User: A leucine sits amid arginines on a helical face of this DUF4351 domain-containing protein from a Gemmatimonadota bacterium. I want to understand how a 70-residue minibinder fits there.

Target: MWERVSEIRDQVHRDGVRKGREQGLEQGRAQGRRAEGRALVGRLATRKFGAETAEQLSRVLEDIADPERLAEVADAIIDCDSDAELFARVEG

Starting binder: SDDDEARARFLLEYLREALEALRSADGNEDLFYLAFMIAASGLERIVRRNIISEEEGRRIADYLIDAANQ

The two are predicted to dock like this:
């Protein structure tokens, strides 16, 4: 099971890099689609750390367009036990 | 303990939120990628903590595999 999940994660990552190059041709249309990704990460932060921390995080997320980077932020939300740790990881 | 239950509840809601986003991505490839990666990360942590049965974990993993092949 773990090996299968890991293989699929690697495949989705490779596909995401390829699709990201294709979406470069659609950059103007992609701007609205990226807002939905930031909203998803914002909701996860709210669930774990509350609205105040999520609002603070949203300022950092405004500069993040890459969905791969947003996935790293989501992993930090899972793994960090405090907002101080979260911001150190996201901004470092 | 209470901390373990809170983490389990958060992880299950994390996975659920990601799966809902995956189903509703509707051609938004950036959202699809993000939701898939979040769901995979959540599922891994849920299974490693034995929050759900091995059979239920396999069903969700199979769903993710099917989604990636669409």
């Amino acid at each position: 099971m773990w090996e299968r999940v890991s293989e699929i994660r690697d495949q989705v990552h490779r596909d995401g890099v390829r699709k990201g190059r294709e979406q470069g041709l659609e950059q103007g249309r992609a701007q609205g689609r990226r807002a939905e990704g930031r909203a998803l990460v914002g909701r996860l932060a709210t669930r774990k750390f509350g609205a105040e921390t999520a609002e603070q995080l949203s300022r950092v997320l405004e500069d993040i367009a890459d969905p791969e980077r947003l996935a790293e932020v989501a992993d930090a939300i899972i793994d960090c036990d405090s907002d101080a740790e979260l911001f150190a990881r996201v901004e470092g | 303990s209470d901390d373990d239950e809170a983490r389990a509840r958060f992880l299950l809601e994390y996975l659920r939120e990601a799966l809902e986003a995956l189903r509703s991505a509707d051609g938004n490839e950036d959202l699809f990628y993000l939701a898939f990666m979040i769901a995979a990360s959540g599922l891994e942590r849920i299974v490693r903590r034995n929050i759900i049965s091995e059979e239920e974990g396999r069903r969700i993993a199979d769903y993710l595999i099917d989604a990636a092949n669409q």

Reply: That is the target's Leu40, part of a nonpolar strip with Leu44, Leu70, Ala74 and Ile78, bordered by Arg33, Arg43 and Arg47. All structures and outcomes here are computed predictions, with nothing measured in an assay. Each design makes substitutions in the best binder so far, the reference, and is compared with it.

User: Is E17D, in the first helix, neutral for binding?

Reply: Yes, it is predicted to be neutral, so the reference stays. Glu17 lies against target Leu40, Arg43 and Leu44, forming a salt bridge with Arg43. The shorter aspartate keeps Leu44 and pairs with target Arg47 instead, so either arginine seems an adequate partner.

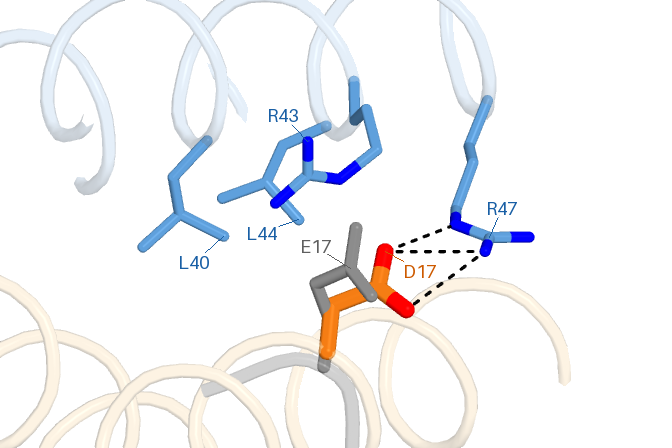
E17D near target Leu40, Arg43, Leu44 and Arg47, with the old side chain gray, the new one orange and target residues blue. Throughout, dashed lines are the polar contacts of just the one model drawn; the text counts only contacts that most of the models share.

User: My colleague thinks I65S+A68S, in the third helix, binds more poorly. Is that true?

Reply: No, predicted binding is comparable, and the reference stands. Ile65 rests on target Arg4 and Ile8, while serine keeps only Ile8. Position 68 merely grazes the target either way. Nonpolar bulk here appears dispensable.

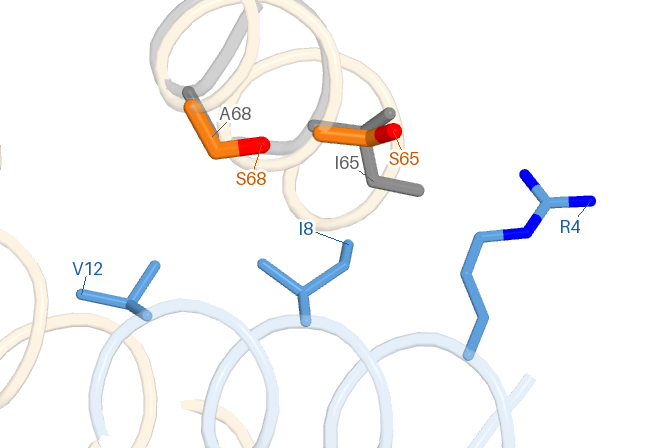
I65S+A68S beside target Arg4, Ile8 and Val12.

User: Can L34Y+R48K, in the second helix, be regarded as beneficial?

Reply: No, it is predicted to be strongly detrimental and is dropped. Leu34 nestles among target Gly37, Leu40, Val41, Leu70 and Ala71, whereas tyrosine meets Gly37, Pro67 and Leu70. Binder residue 48 loses just a faint contact with target Trp2. The ring may be too large for this spot, though the substitutions are not separated.

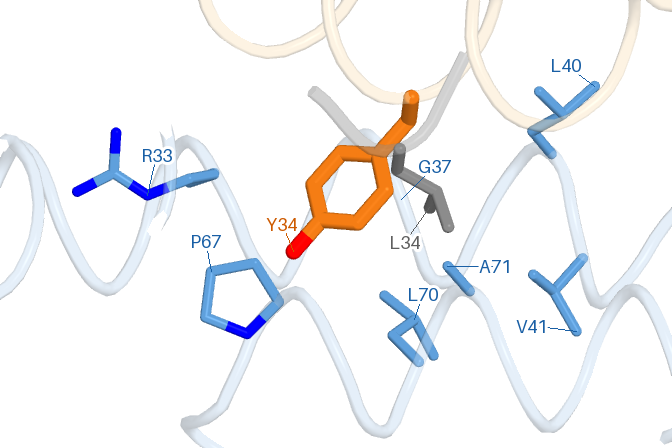
L34Y among target Gly37, Leu40, Val41, Pro67 and Leu70.

User: Is L31K+F36M a neutral change?

Reply: No, predicted binding is far worse, with no reliable pose. In the reference, second-helix Leu31 touches target Glu36, and Phe36 covers target Ile8 and Val12. Lysine might seem suited to a glutamate neighbor, but it also brings charge near the nonpolar strip. Either substitution could be responsible.

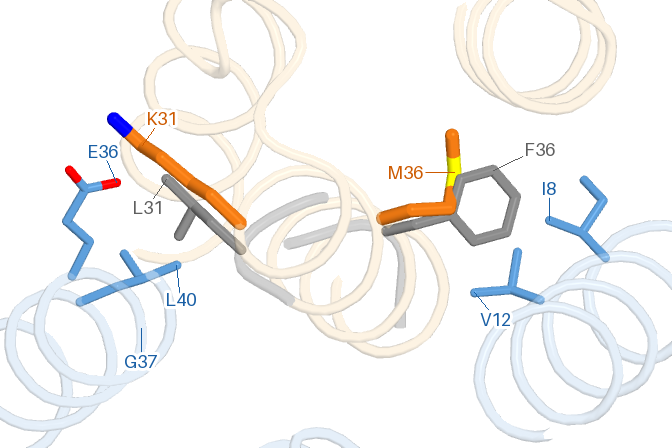
L31K+F36M with target Ile8, Val12, Glu36 and Leu40.

User: Does E17D+L31A bind more poorly, as my colleague suspects?

Reply: Yes, much more poorly in the prediction. Asp17 retains only a salt bridge to target Arg47, Ala31 loses target Glu36, and binder Leu34 slips off target Leu40. Since E17D alone is neutral, the likely cause is shrinking Leu31, by itself or in combination.

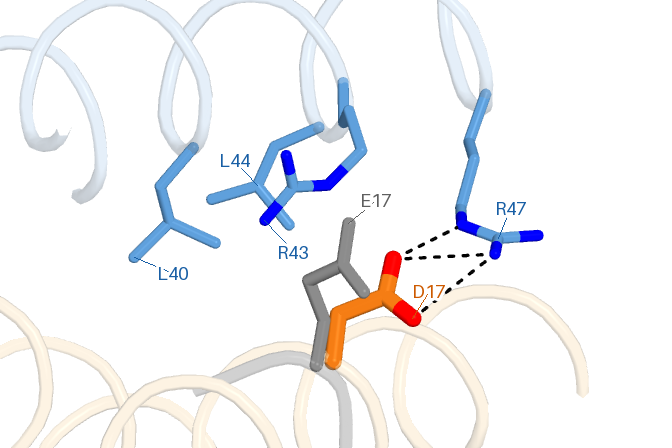
E17D near target Leu40, Arg43, Leu44 and Arg47.

User: Would I38Y+R45K help engage the target?

Reply: No, it is predicted to hurt badly, and the binder cannot be placed with confidence. Both sites are in the second helix: Ile38 fits against target Leu40, Leu44 and Ala74, while Arg45 lies on target Ile78 and pairs with Asp79. Tyrosine may overfill the space, though lysine's shorter reach could also contribute.

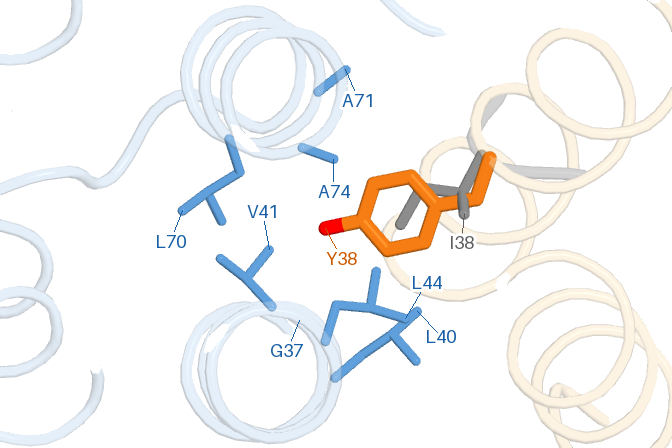
I38Y facing target Leu40, Leu44 and Ala74.

User: Is N28D+M37Q neutral as far as binding goes?

Reply: No, it is predicted to be beneficial and becomes the reference. In the loop, Asp28 trades a hydrogen bond to the backbone of target Arg33 for a salt bridge with that residue, though it sits near the like-charged Glu36. In the second helix, Met37 touches target Arg9, Val12 and Ala71; glutamine keeps Ala71 and hydrogen-bonds to Arg9. Either new polar interaction could contribute.

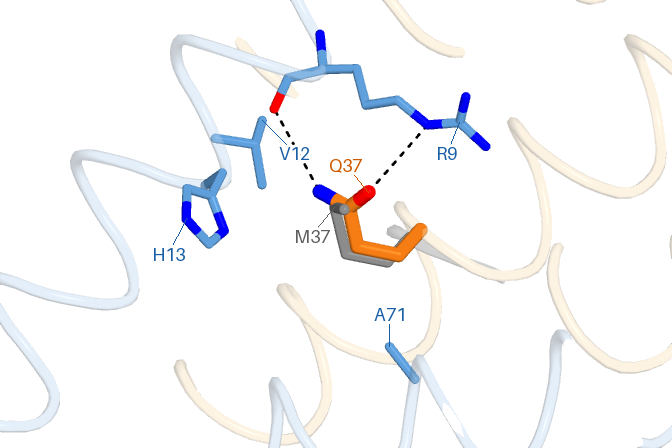
M37Q beside target Arg9, Val12 and Ala71.

User: My colleague expects I38A to bind more poorly than this reference. Is that so?

Reply: No, it is predicted to bind more strongly and is carried forward. Alanine gives up isoleucine's packing on target Leu40 and Leu44 and just brushes Ala74. Meanwhile binder Tyr14 settles onto target Ala74 and Leu31 regains target Glu36, although binder Asp28 loses its salt bridge. A smaller side chain probably lets the surrounding residues seat better.

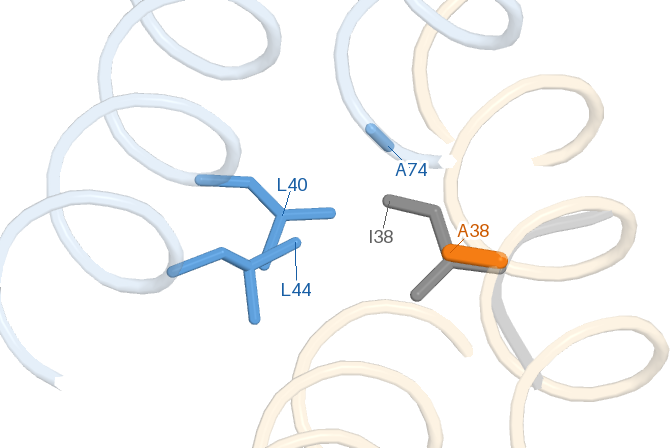
I38A opposite target Leu40, Leu44 and Ala74.

User: Can Y14Q+Q37E be considered beneficial?

Reply: No, the prediction is far worse and offers no trustworthy pose. First-helix Tyr14 spans target Leu44, Ala74 and Ile78 and hydrogen-bonds to the Ala74 backbone, which glutamine is unlikely to reproduce. Glu37 adds charge where the binder meets target Ala71 and Arg9. The blame cannot be divided.

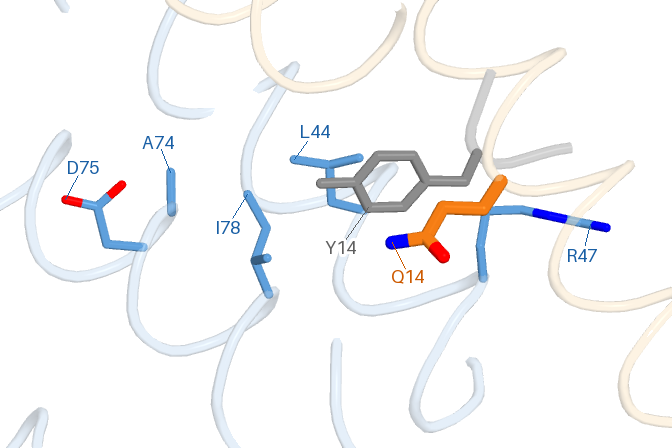
Y14Q near target Leu44, Ala74 and Ile78.

User: Is D28T+E44D a neutral change?

Reply: No, it is predicted to be very detrimental, leaving the pose uncertain. Asp28 leans on target Arg33, and second-helix Glu44 touches target Trp2 and pairs with Arg9. Branched threonine might distort the loop, or aspartate might fall short of its partner.

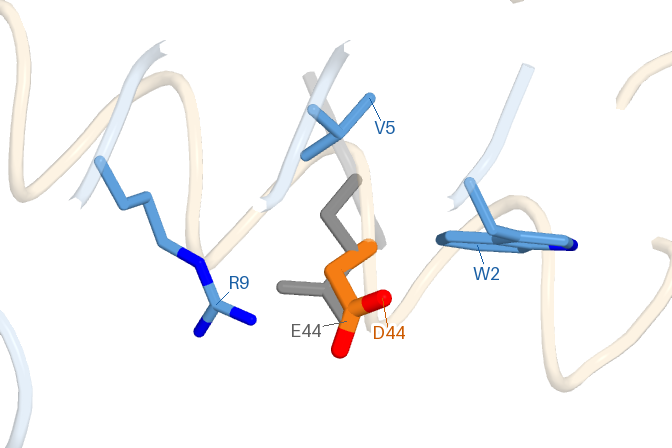
E44D near target Trp2, Val5 and Arg9.

User: Is my colleague right that D28N+L34V binds more poorly?

Reply: No, predicted binding is stronger, making this the reference. The restored Asn28 stays on target Arg33 and hydrogen-bonds to Glu36. Val34 touches only target Pro67 and Leu70, fewer partners than leucine has, but binder Leu31 gains target Leu40 and binder Asp30 gains target Arg33. Less bulk and one less negative charge near Glu36 may both help; neither is isolated.

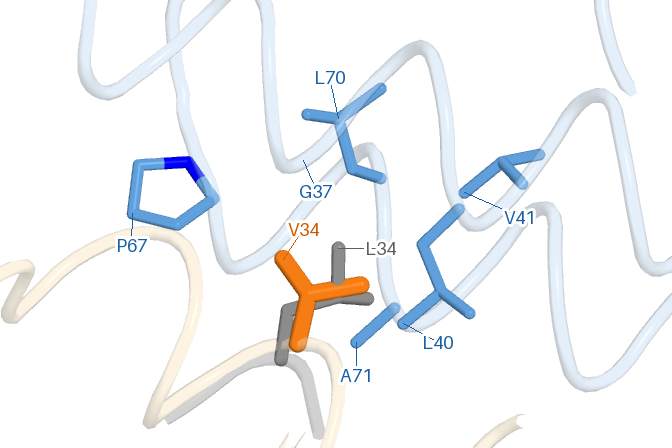
L34V among target Leu40, Val41, Pro67 and Leu70.

User: Does R16E+Y33K benefit engagement of the target?

Reply: No, it is predicted to be inconsequential and is not kept. First-helix Arg16 sits near target Arg47; glutamate removes that repulsion but finds no lasting partner. Second-helix Tyr33 covers target Pro67 and Glu68, while lysine keeps only Pro67. Both positions may be tolerant, or their effects may cancel.

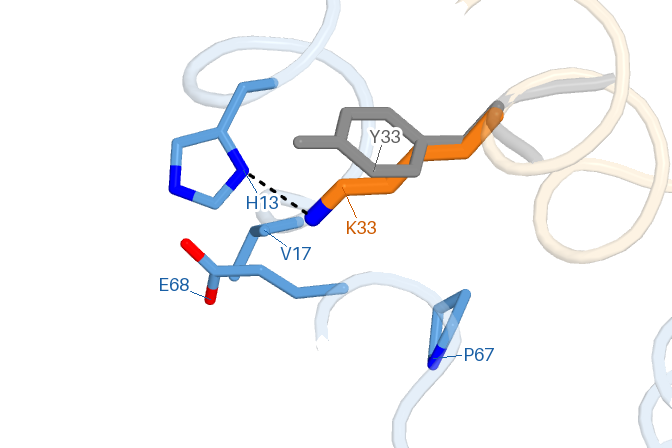
Y33K near target Pro67 and Glu68, with the old binder laid onto the new pose.

User: Is I60V neutral?

Reply: Yes, in the prediction, so the reference stays. Neither residue at this third-helix position makes a persistent target contact, and losing a methyl group apparently matters little.

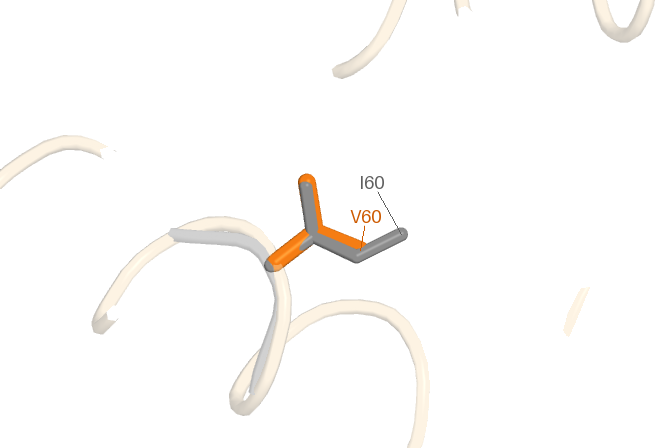
I60V, with the old binder laid onto the new pose and no target residue close enough to draw.

User: My colleague thinks A21S weakens binding. Do you agree?

Reply: No, predicted binding is comparable, and alanine stays. Both small residues rest on target Leu40 from the first helix. Serine adds a hydrogen bond to target Arg43, which perhaps only replaces bonds to water.

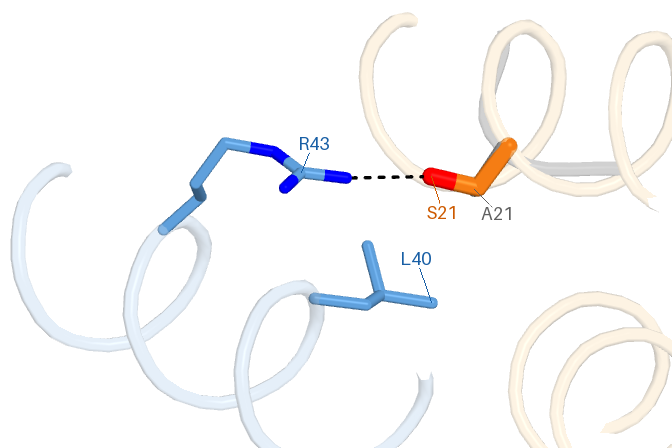
A21S beside target Leu40 and Arg43, with the old binder laid onto the new pose.

User: Can A18L+A38Y be regarded as beneficial?

Reply: No, it is predicted to be far worse, and no dependable pose emerges. First-helix Ala18 skims target Leu40, and Ala38 skims target Leu44 and Ala74. Enlarging both probably crowds the interface, consistent with the earlier Tyr38 design and the gain from I38A.

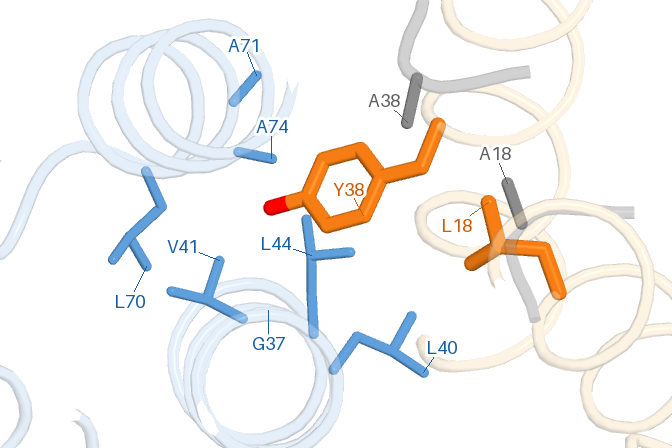
A18L+A38Y facing target Leu40, Leu44 and Ala74.

User: Is A18I+L31M a neutral change?

Reply: No, it is predicted to be strongly detrimental. Met31 keeps leucine's contacts with target Glu36 and Leu40, and Ile18 reaches target Leu44. However, binder Tyr14 loses its packing and hydrogen bond at target Ala74, and binder Phe10 leaves target Ile78. Isoleucine may wedge the first helix away, though methionine could share the blame.

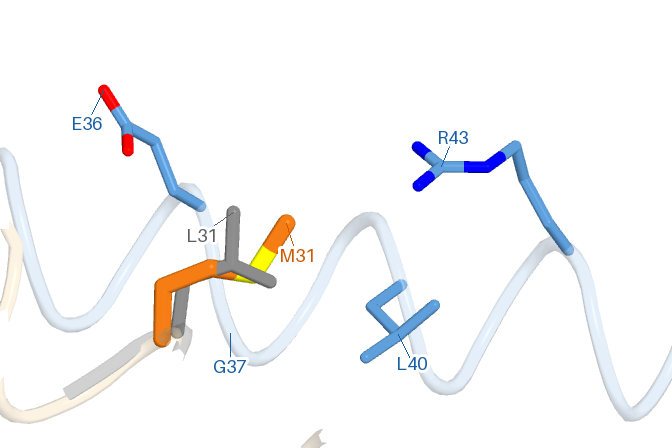
L31M near target Glu36 and Leu40, with the old binder laid onto the new pose.

User: Does Y14M+N28A bind more poorly, as my colleague believes?

Reply: Yes, the prediction is much worse, with no convincing pose. Methionine lacks the ring and hydroxyl that Tyr14 presents to target Leu44, Ala74 and Ile78, and alanine cannot make Asn28's hydrogen bond to target Glu36. Either loss could matter.

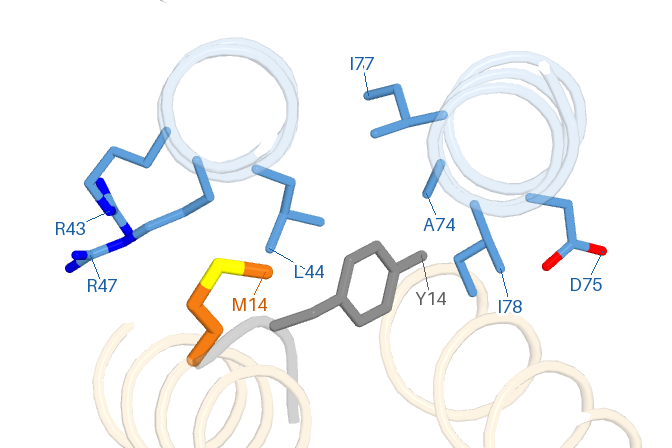
Y14M near target Leu44, Ala74 and Ile78, with the variant laid onto the reference pose.

User: Would R16Y+A35V be beneficial?

Reply: No, it is predicted to be highly detrimental, and the binder's placement is unresolved. Tyr16 removes a positive charge near target Arg47, while Val35 enlarges a second-helix alanine that grazes target Leu40. Arg16 is replaced without a net penalty in R16E+Y33K, so crowding by valine is plausible, though tyrosine is not cleared.

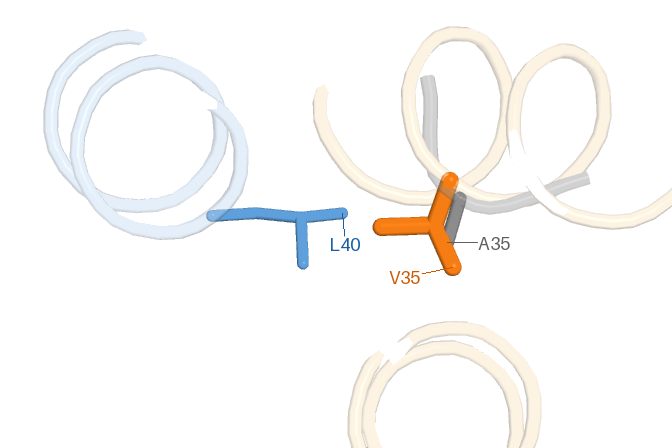
A35V beside target Leu40, with the variant laid onto the reference pose.

User: Which design is best overall, and what does this target want?

Reply: The best carries L34V+M37Q+I38A, with Asn28 back as it began. Its predicted binding is far better than the starting binder's, and its modelled interface is confident.

Final binder: SDDDEARARFLLEYLREALEALRSADGNEDLFYVAFQAAASGLERIVRRNIISEEEGRRIADYLIDAANQ

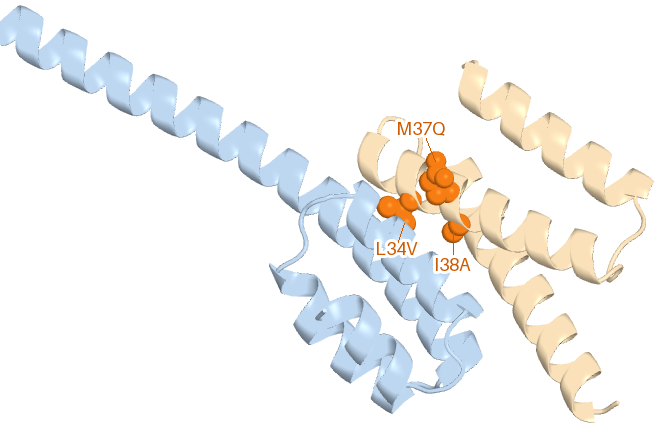
The final complex, with the target pale blue, the binder pale orange and side chains that differ from the start as orange spheres.

The predictions favor small side chains facing the target's nonpolar strip: alanine at binder position 38, the clearest case, and probably valine at 34 and alanine at 18 and 35. Around them, they favor keeping aromatic Phe10 and Tyr14 over target Ile78, Tyr14's hydrogen bond to target Ala74, and Leu31 against target Glu36 and Leu40.

The rim appears to suit polar partners. Binder Glu13 and Glu17 meet target Arg47, with Glu17 also reaching Arg43. Binder Asn28 bonds to target Glu36, Gln37 rests on target Ala71, and Ser41 and Arg45 pair with target Asp75 and Asp79, respectively.

The changes to avoid, judging mostly from paired substitutions, are added bulk at binder positions 18, 34, 35 and 38 and replacement of Tyr14 or Leu31. The predictions favor a close, uncrowded fit over extra contacts.